# Design review: a minibinder against antibiotic biosynthesis monooxygenase

Target, antibiotic biosynthesis monooxygenase: MTTATATATETTSADGAAPGQSAPIRVILRMEVFPEMAADFEKVWLTIGEAIATEPANLGQTLVKSNEAVGLYFVFTEWTTEKEFRDFEVSARHTLHRQKLKPYRRSGAMDVTEVVFRLEPTGR

Starting binder: GFKRLYRRMIRAYLRAARTGSPEDVAEFNRLYDLLIHNPEFDSSKLSEAERDALRRAVRFNQFGPPQ

Every structure and binding outcome described here is a computational prediction, not a measurement.

## Arg55 to Tyr, Gln62 to Asp, Phe63 to Trp

Judged against the starting binder, the initial reference, Arg55 to Tyr, Gln62 to Asp and Phe63 to Trp confer essentially no change in predicted binding. Asp62 trades side-chain hydrogen bonds to target Gln99 and Arg105 for a salt bridge with Arg98, and the larger Trp63 reaches target Leu29 and Arg105. Tyr55 covers the same surface as the arginine, while binder Arg59 loses its salt bridge to target Glu89. Gains and losses may cancel, and the reference stays.

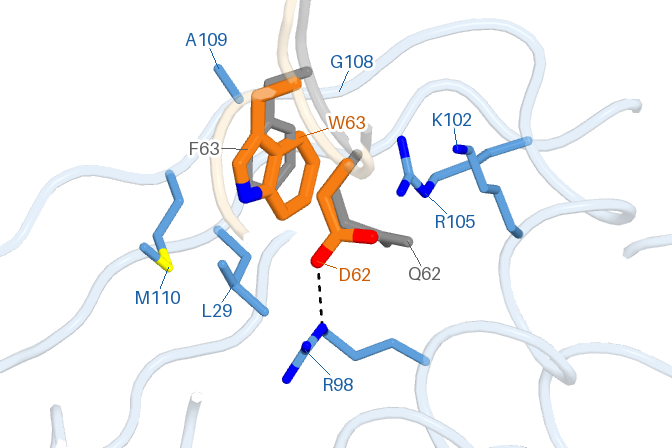
Phe63 to Trp and Gln62 to Asp, with old side chains gray, new ones orange, and target residues including Leu29, Arg98 and Arg105 blue. Only one of the repeated predictions is pictured each time, with dashes for its possible hydrogen bonds; the discussion ignores those that don't recur across predictions.

## Phe41 to Tyr

Taken alone, the Phe41 to Tyr variant is predicted to bind more tightly than the reference. Either ring at this loop position rests against target Ala92, but the added hydroxyl allows a hydrogen bond to the backbone of target Val90, which plausibly anchors the loop. Binder Arg55 also gains a salt bridge with target Glu89. This variant becomes the reference.

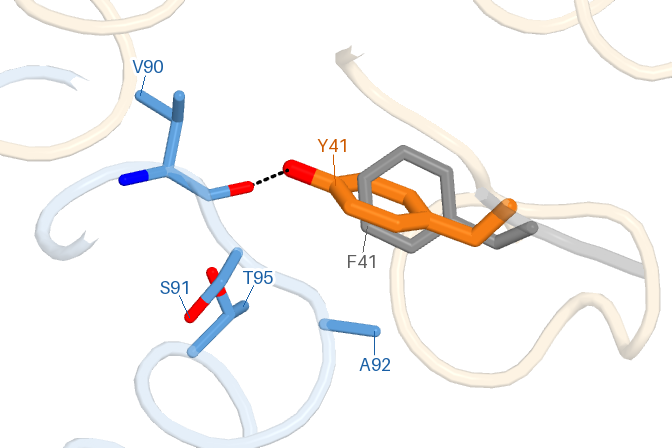
Phe41 to Tyr beside target Val90, Ser91, Ala92 and Thr95.

## Ile36 to Leu, Tyr41 to Phe, Arg55 to Ala

The binder carrying Ile36 to Leu, Tyr41 to Phe and Arg55 to Ala greatly underperforms the reference in predicted binding. Leu36 keeps target Thr95 but loses Leu96 and Gln99, Phe41 has no lasting contact, and Ala55 gives up salt bridges to target Asp87 and Glu89. Removing the hydroxyl probably contributes, although the mutations are not separated here. None is kept.

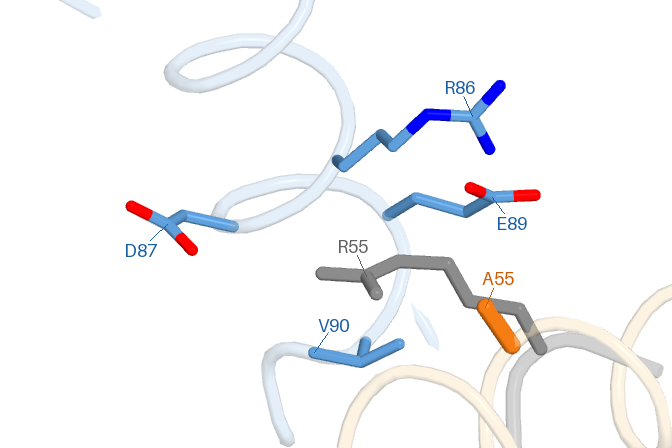
Arg55 to Ala beside target Arg86, Asp87, Glu89 and Val90.

## Ile36 to Phe, Arg55 to Ala, Gln62 to Met

Against the reference, Ile36 to Phe, Arg55 to Ala and Gln62 to Met confer greatly diminished predicted binding. The original side chains engage separate target patches, around Thr95, Glu89 and Arg105, so changing them together may remove too much support. The variant cannot be placed reliably on the target, leaving its new contacts unknown, and it is dropped.

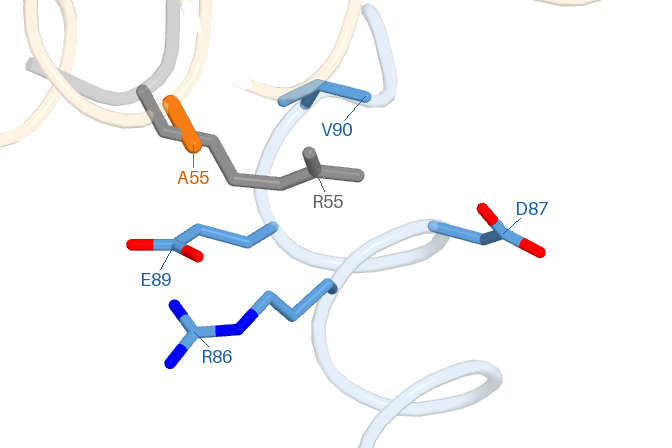
Arg55 to Ala, with target Arg86, Asp87, Glu89 and Val90 drawn.

## Gln62 to Phe

On its own, the Gln62 to Phe variant is expected to bind about as tightly as the reference. The ring lies among target Met31, Arg98, Leu101, Lys102 and Arg105, and the backbone hydrogen bond to Arg105 survives. This broader nonpolar contact seems to offset the loss of glutamine's side-chain hydrogen bonds and of contacts elsewhere with target Leu96 and Glu89. The reference is unchanged.

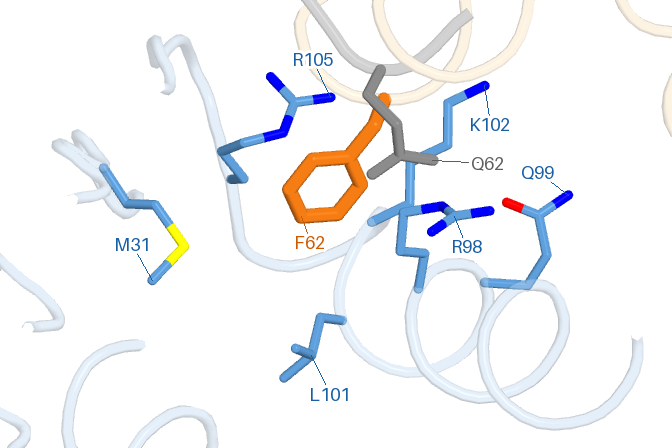
Gln62 to Phe among target Met31, Arg98, Gln99, Leu101, Lys102 and Arg105.

## His37 to Met, Arg51 to Val, Arg59 to Ile

With His37 to Met, Arg51 to Val and Arg59 to Ile, the binder falls far short of the reference in modelled binding. Met37 leaves target Leu96, while Val51 settles against target Val90. Ile59 still meets target Met110 but cannot reproduce arginine's salt bridge to Glu89. That lost charge pair is a plausible, unisolated cause, and the variant is set aside.

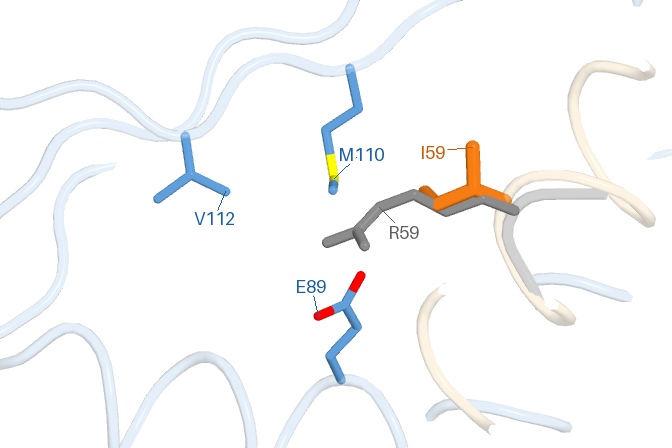
Arg59 to Ile near target Glu89, Met110 and Val112.

## Tyr32 to Arg, Arg59 to Glu

Relative to the reference, Tyr32 to Arg and Arg59 to Glu confer much weaker predicted binding. Tyr32, in the second helix, only grazes the target, whereas Arg59 pairs with target Glu89. Reversing that charge could turn attraction into repulsion, but no dependable bound arrangement emerges to confirm it. Neither mutation is retained.

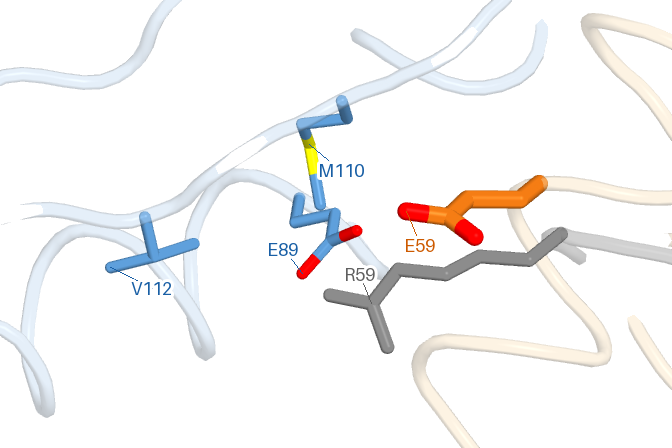
Arg59 to Glu near target Glu89, Met110 and Val112.

## Tyr41 to Met, Ser43 to Val

The variant combining Tyr41 to Met and Ser43 to Val is predicted to bind far less tightly than the reference. Both original loop residues hydrogen-bond to the backbone of target Val90, and neither replacement has a hydroxyl to do so. Val43 still touches Val90, but Met41 finds no stable partner. The loop probably loses its polar anchoring, and the reference stands.

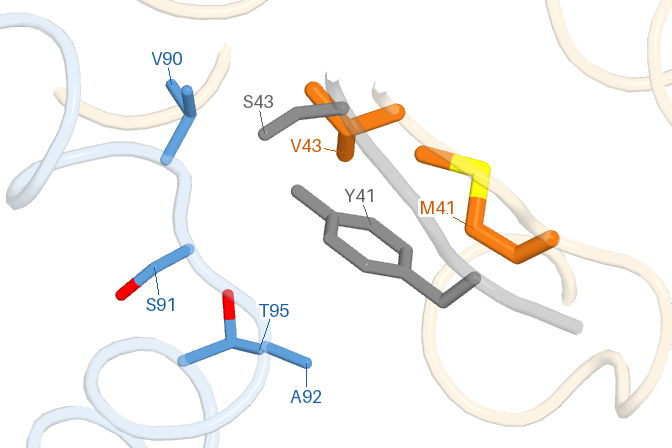
Tyr41 to Met and Ser43 to Val beside target Val90, Ser91 and Ala92.

## Asn61 to Tyr

Carrying Asn61 to Tyr, the binder underperforms the reference by a wide margin in computed binding. This third-helix position keeps its backbone hydrogen bond to target Lys102, and the ring now leans on that lysine. Elsewhere, binder Gln62 loses its hydrogen bond to target Gln99, and binder Arg55 its salt bridge to target Glu89. The bulky ring may shift the helix, so Asn61 stays.

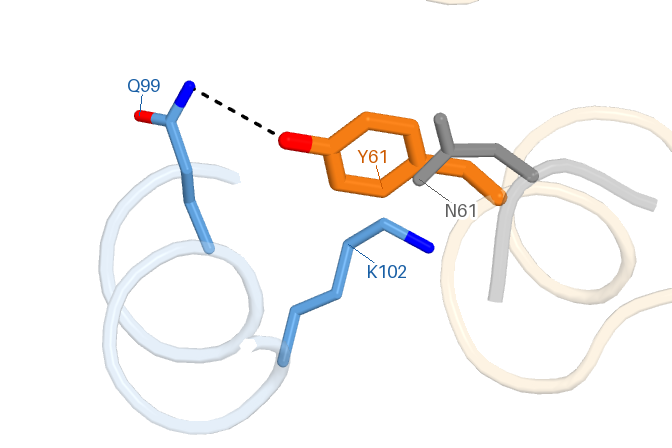
Asn61 to Tyr beside target Gln99 and Lys102.

## Asp33 to Thr, Leu54 to Phe, Val58 to Leu

Judged against the reference, Asp33 to Thr, Leu54 to Phe and Val58 to Leu leave predicted binding about the same. Phe54 extends to target Thr95 and Leu58 to target Glu89. However, Thr33 forfeits a hydrogen bond to target Gln99, as does binder Ser43 to target Val90. Extra packing appears to balance the polar losses, and nothing carries forward.

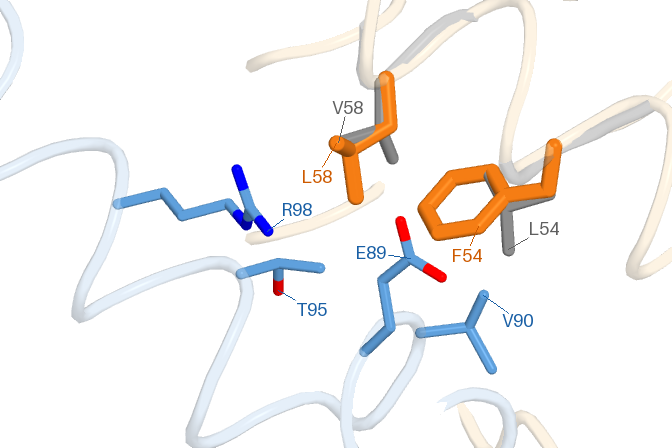
Val58 to Leu and Leu54 to Phe near target Glu89, Val90, Thr95 and Arg98.

## Leu14 to Arg, Val58 to Ile, Gln62 to Phe

Taken as a whole, the variant with Leu14 to Arg, Val58 to Ile and Gln62 to Phe is expected to bind more tightly than the reference. Ile58 keeps target Arg98 and, one carbon larger, also reaches Val90. Phe62 again sits by target Met31 and Leu101, while position 14, in the first helix, makes no persistent contact before or after. Since Phe62 alone is neutral, Ile58 or the combination may explain the gain, though an indirect effect of Arg14 remains possible. All three enter the reference.

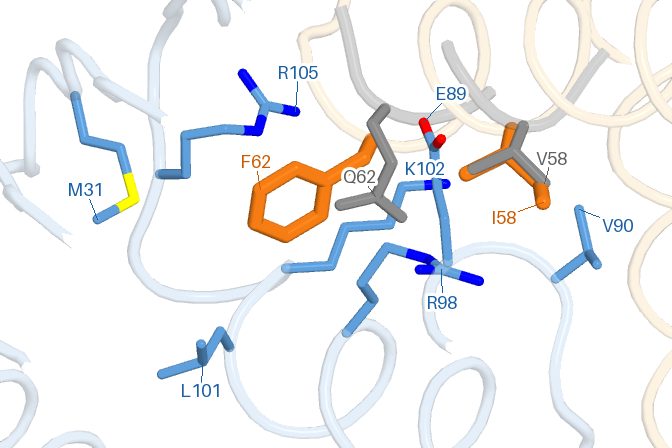
Gln62 to Phe and Val58 to Ile among target Met31, Val90, Arg98 and Leu101.

## Asn29 to Glu, Ile36 to Phe, Ser43 to Ala

The binder bearing Asn29 to Glu, Ile36 to Phe and Ser43 to Ala roughly matches the reference in predicted binding. Glu29 forms a salt bridge with target Lys102, but Phe36 loses target Gln99, and Ala43 lacks serine's hydrogen bond to target Val90. The new charge pair may compensate for those losses. The reference remains.

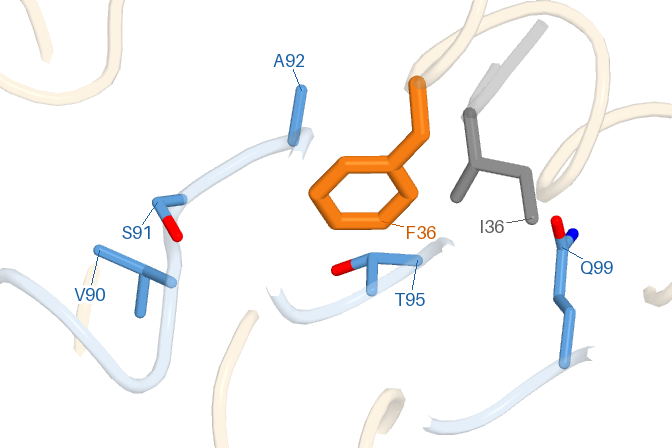
Ile36 to Phe near target Ala92, Thr95 and Gln99.

## Leu54 to Val

Compared with the reference, Leu54 to Val confers sharply diminished predicted binding. Both side chains touch target Val90, but binder Tyr41 loses target Thr95, binder Ser43 its hydrogen bond to Val90, and binder Arg59 its contact with target Met110. Valine is shorter and less suited to a helix, so it may alter how the third helix seats. Leu54 is kept.

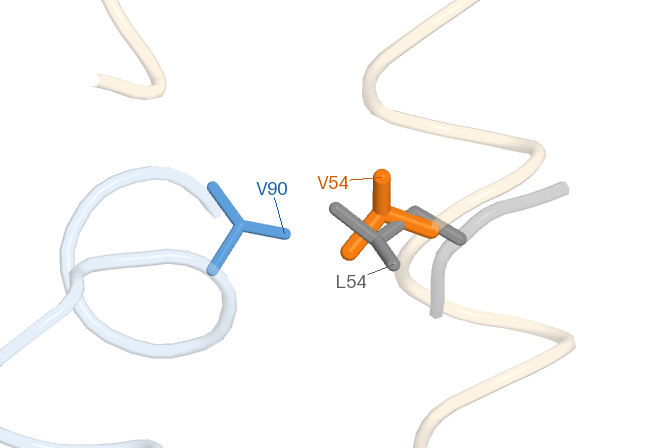
Leu54 to Val beside target Val90.

## Asn29 to Glu, Arg55 to Ala

The variant pairing Asn29 to Glu with Arg55 to Ala is predicted to bind more tightly than the reference. Glu29 turns a marginal contact with target Lys102 into a salt bridge. Ala55 surrenders a salt bridge to target Glu89 and a hydrogen bond to the Arg86 backbone, but also removes a positive charge near that target arginine. Better charge matching is a reasonable explanation, although neither mutation is isolated. Both join the reference, which suggests that the earlier losses involving Ala55 depend on its context.

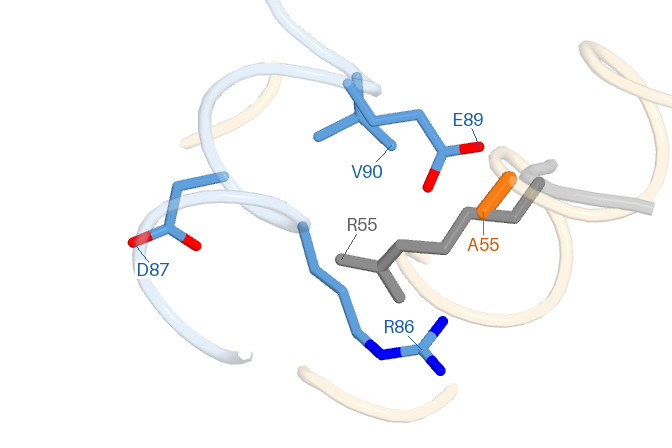
Arg55 to Ala alongside target Arg86, Asp87, Glu89 and Val90.

## Arg51 to Lys, Arg59 to Gly, Phe63 to Tyr

With Arg51 to Lys, Arg59 to Gly and Phe63 to Tyr, the binder greatly underperforms the reference in modelled binding. Lys51 pairs with target Asp87 but approaches the like-charged Lys83, and Tyr63 adds hydrogen bonds to target Arg98 and Gly108. Gly59 abandons target Glu89 and Met110 and may also loosen the helix, which could outweigh the added bonds. The variant is dropped.

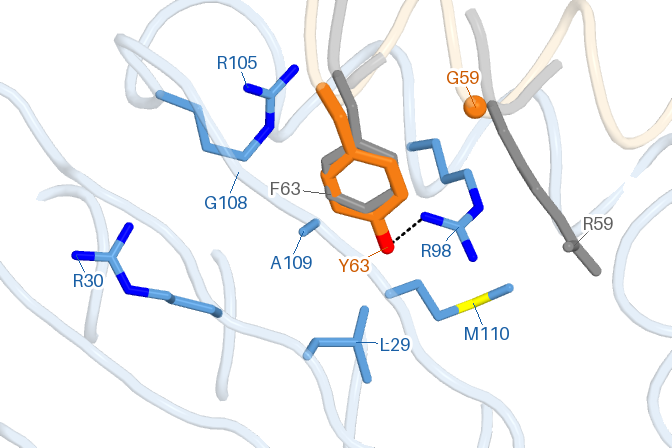
Phe63 to Tyr and Arg59 to Gly near target Leu29, Arg98, Gly108 and Met110.

## Ile58 to Glu

Against the reference, Ile58 to Glu confers much weaker predicted binding. Glu58 gains a salt bridge with target Arg98, but loses Val90 and sits close to the target's negative Glu89. Binder Phe62 also loses its packing against target Arg105. Repulsion and the cost of burying a charge probably exceed the gain, and Ile58 stays.

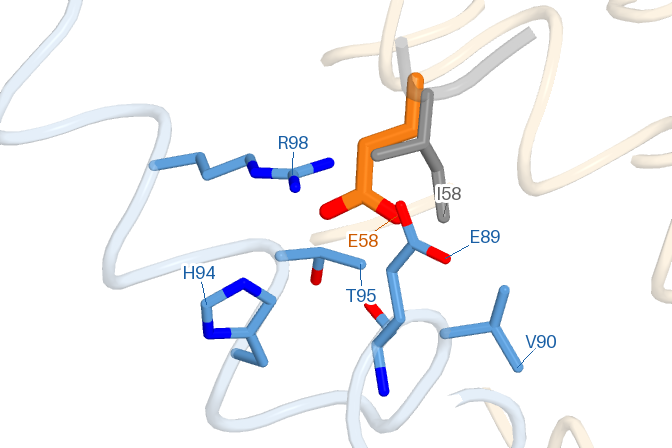
Ile58 to Glu among target Glu89, Val90, Thr95 and Arg98.

## His37 to Ile

Taken alone, the His37 to Ile variant is expected to bind about as tightly as the reference. His37 only brushes target Leu96 and Ile37 makes no consistent contact, so this second-helix position appears to contribute little here. The mutation is not adopted.

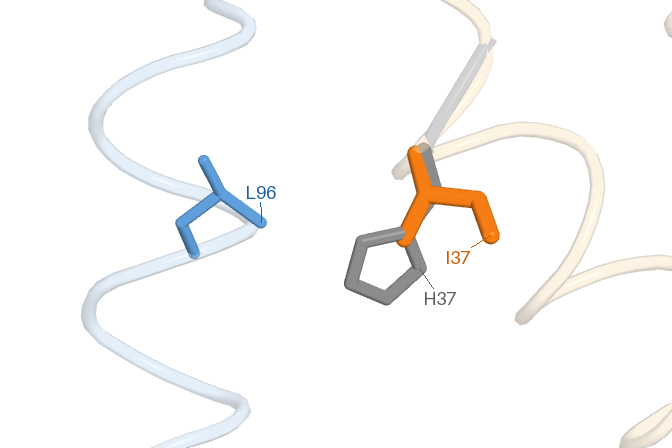
His37 to Ile near target Leu96.

## The resulting design and what the predictions favor

The best design overall carries Leu14 to Arg, Asn29 to Glu, Phe41 to Tyr, Arg55 to Ala, Val58 to Ile and Gln62 to Phe. Its predicted binding is far better than the starting binder's, and its interface is modelled with confidence.

Final binder: GFKRLYRRMIRAYRRAARTGSPEDVAEFERLYDLLIHNPEYDSSKLSEAERDALARAIRFNFFGPPQ

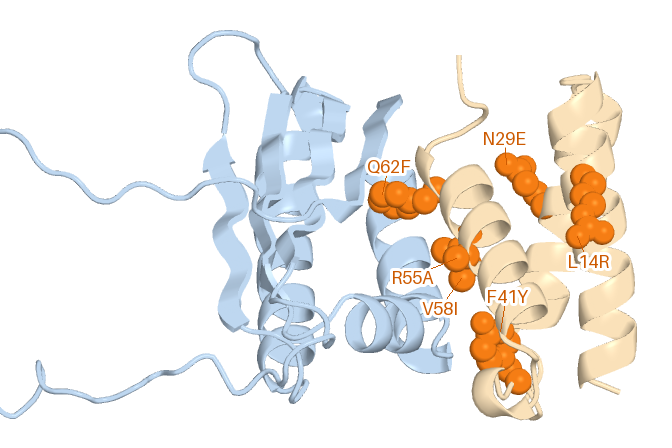
The whole final complex, with the target pale blue, the binder pale orange and side chains that differ from the start as orange spheres.

The predictions favor surrounding target Val90 with both polar and nonpolar partners. Binder Tyr41 and Ser43 supply hydroxyls for its backbone, with the clearest evidence for Tyr41, while binder Leu54 and Ile58 provide hydrophobic bulk. Nearby, binder Ile36 covers target Thr95 and Gln99.

Further along the third helix, aromatic side chains suit binder position 62, against target Met31 and Leu101, and position 63, against target Leu29 and Gly108 through Met110, although Phe62 brings no gain alone. Binder position 61 favors compact, polar asparagine, which hydrogen-bonds to target Gln99 and Lys102.

The favored charges are binder Glu29 opposite target Lys102 and binder Arg59 opposite target Glu89. Every variant replacing Arg59 fares far worse, though each also carries other mutations. Binder Arg55 is dispensable alongside Glu29, and His37 tolerates isoleucine. The predictions argue against removing both loop hydroxyls, shortening binder position 54 to valine, or placing a negative charge at 58 or a bulky ring at 61.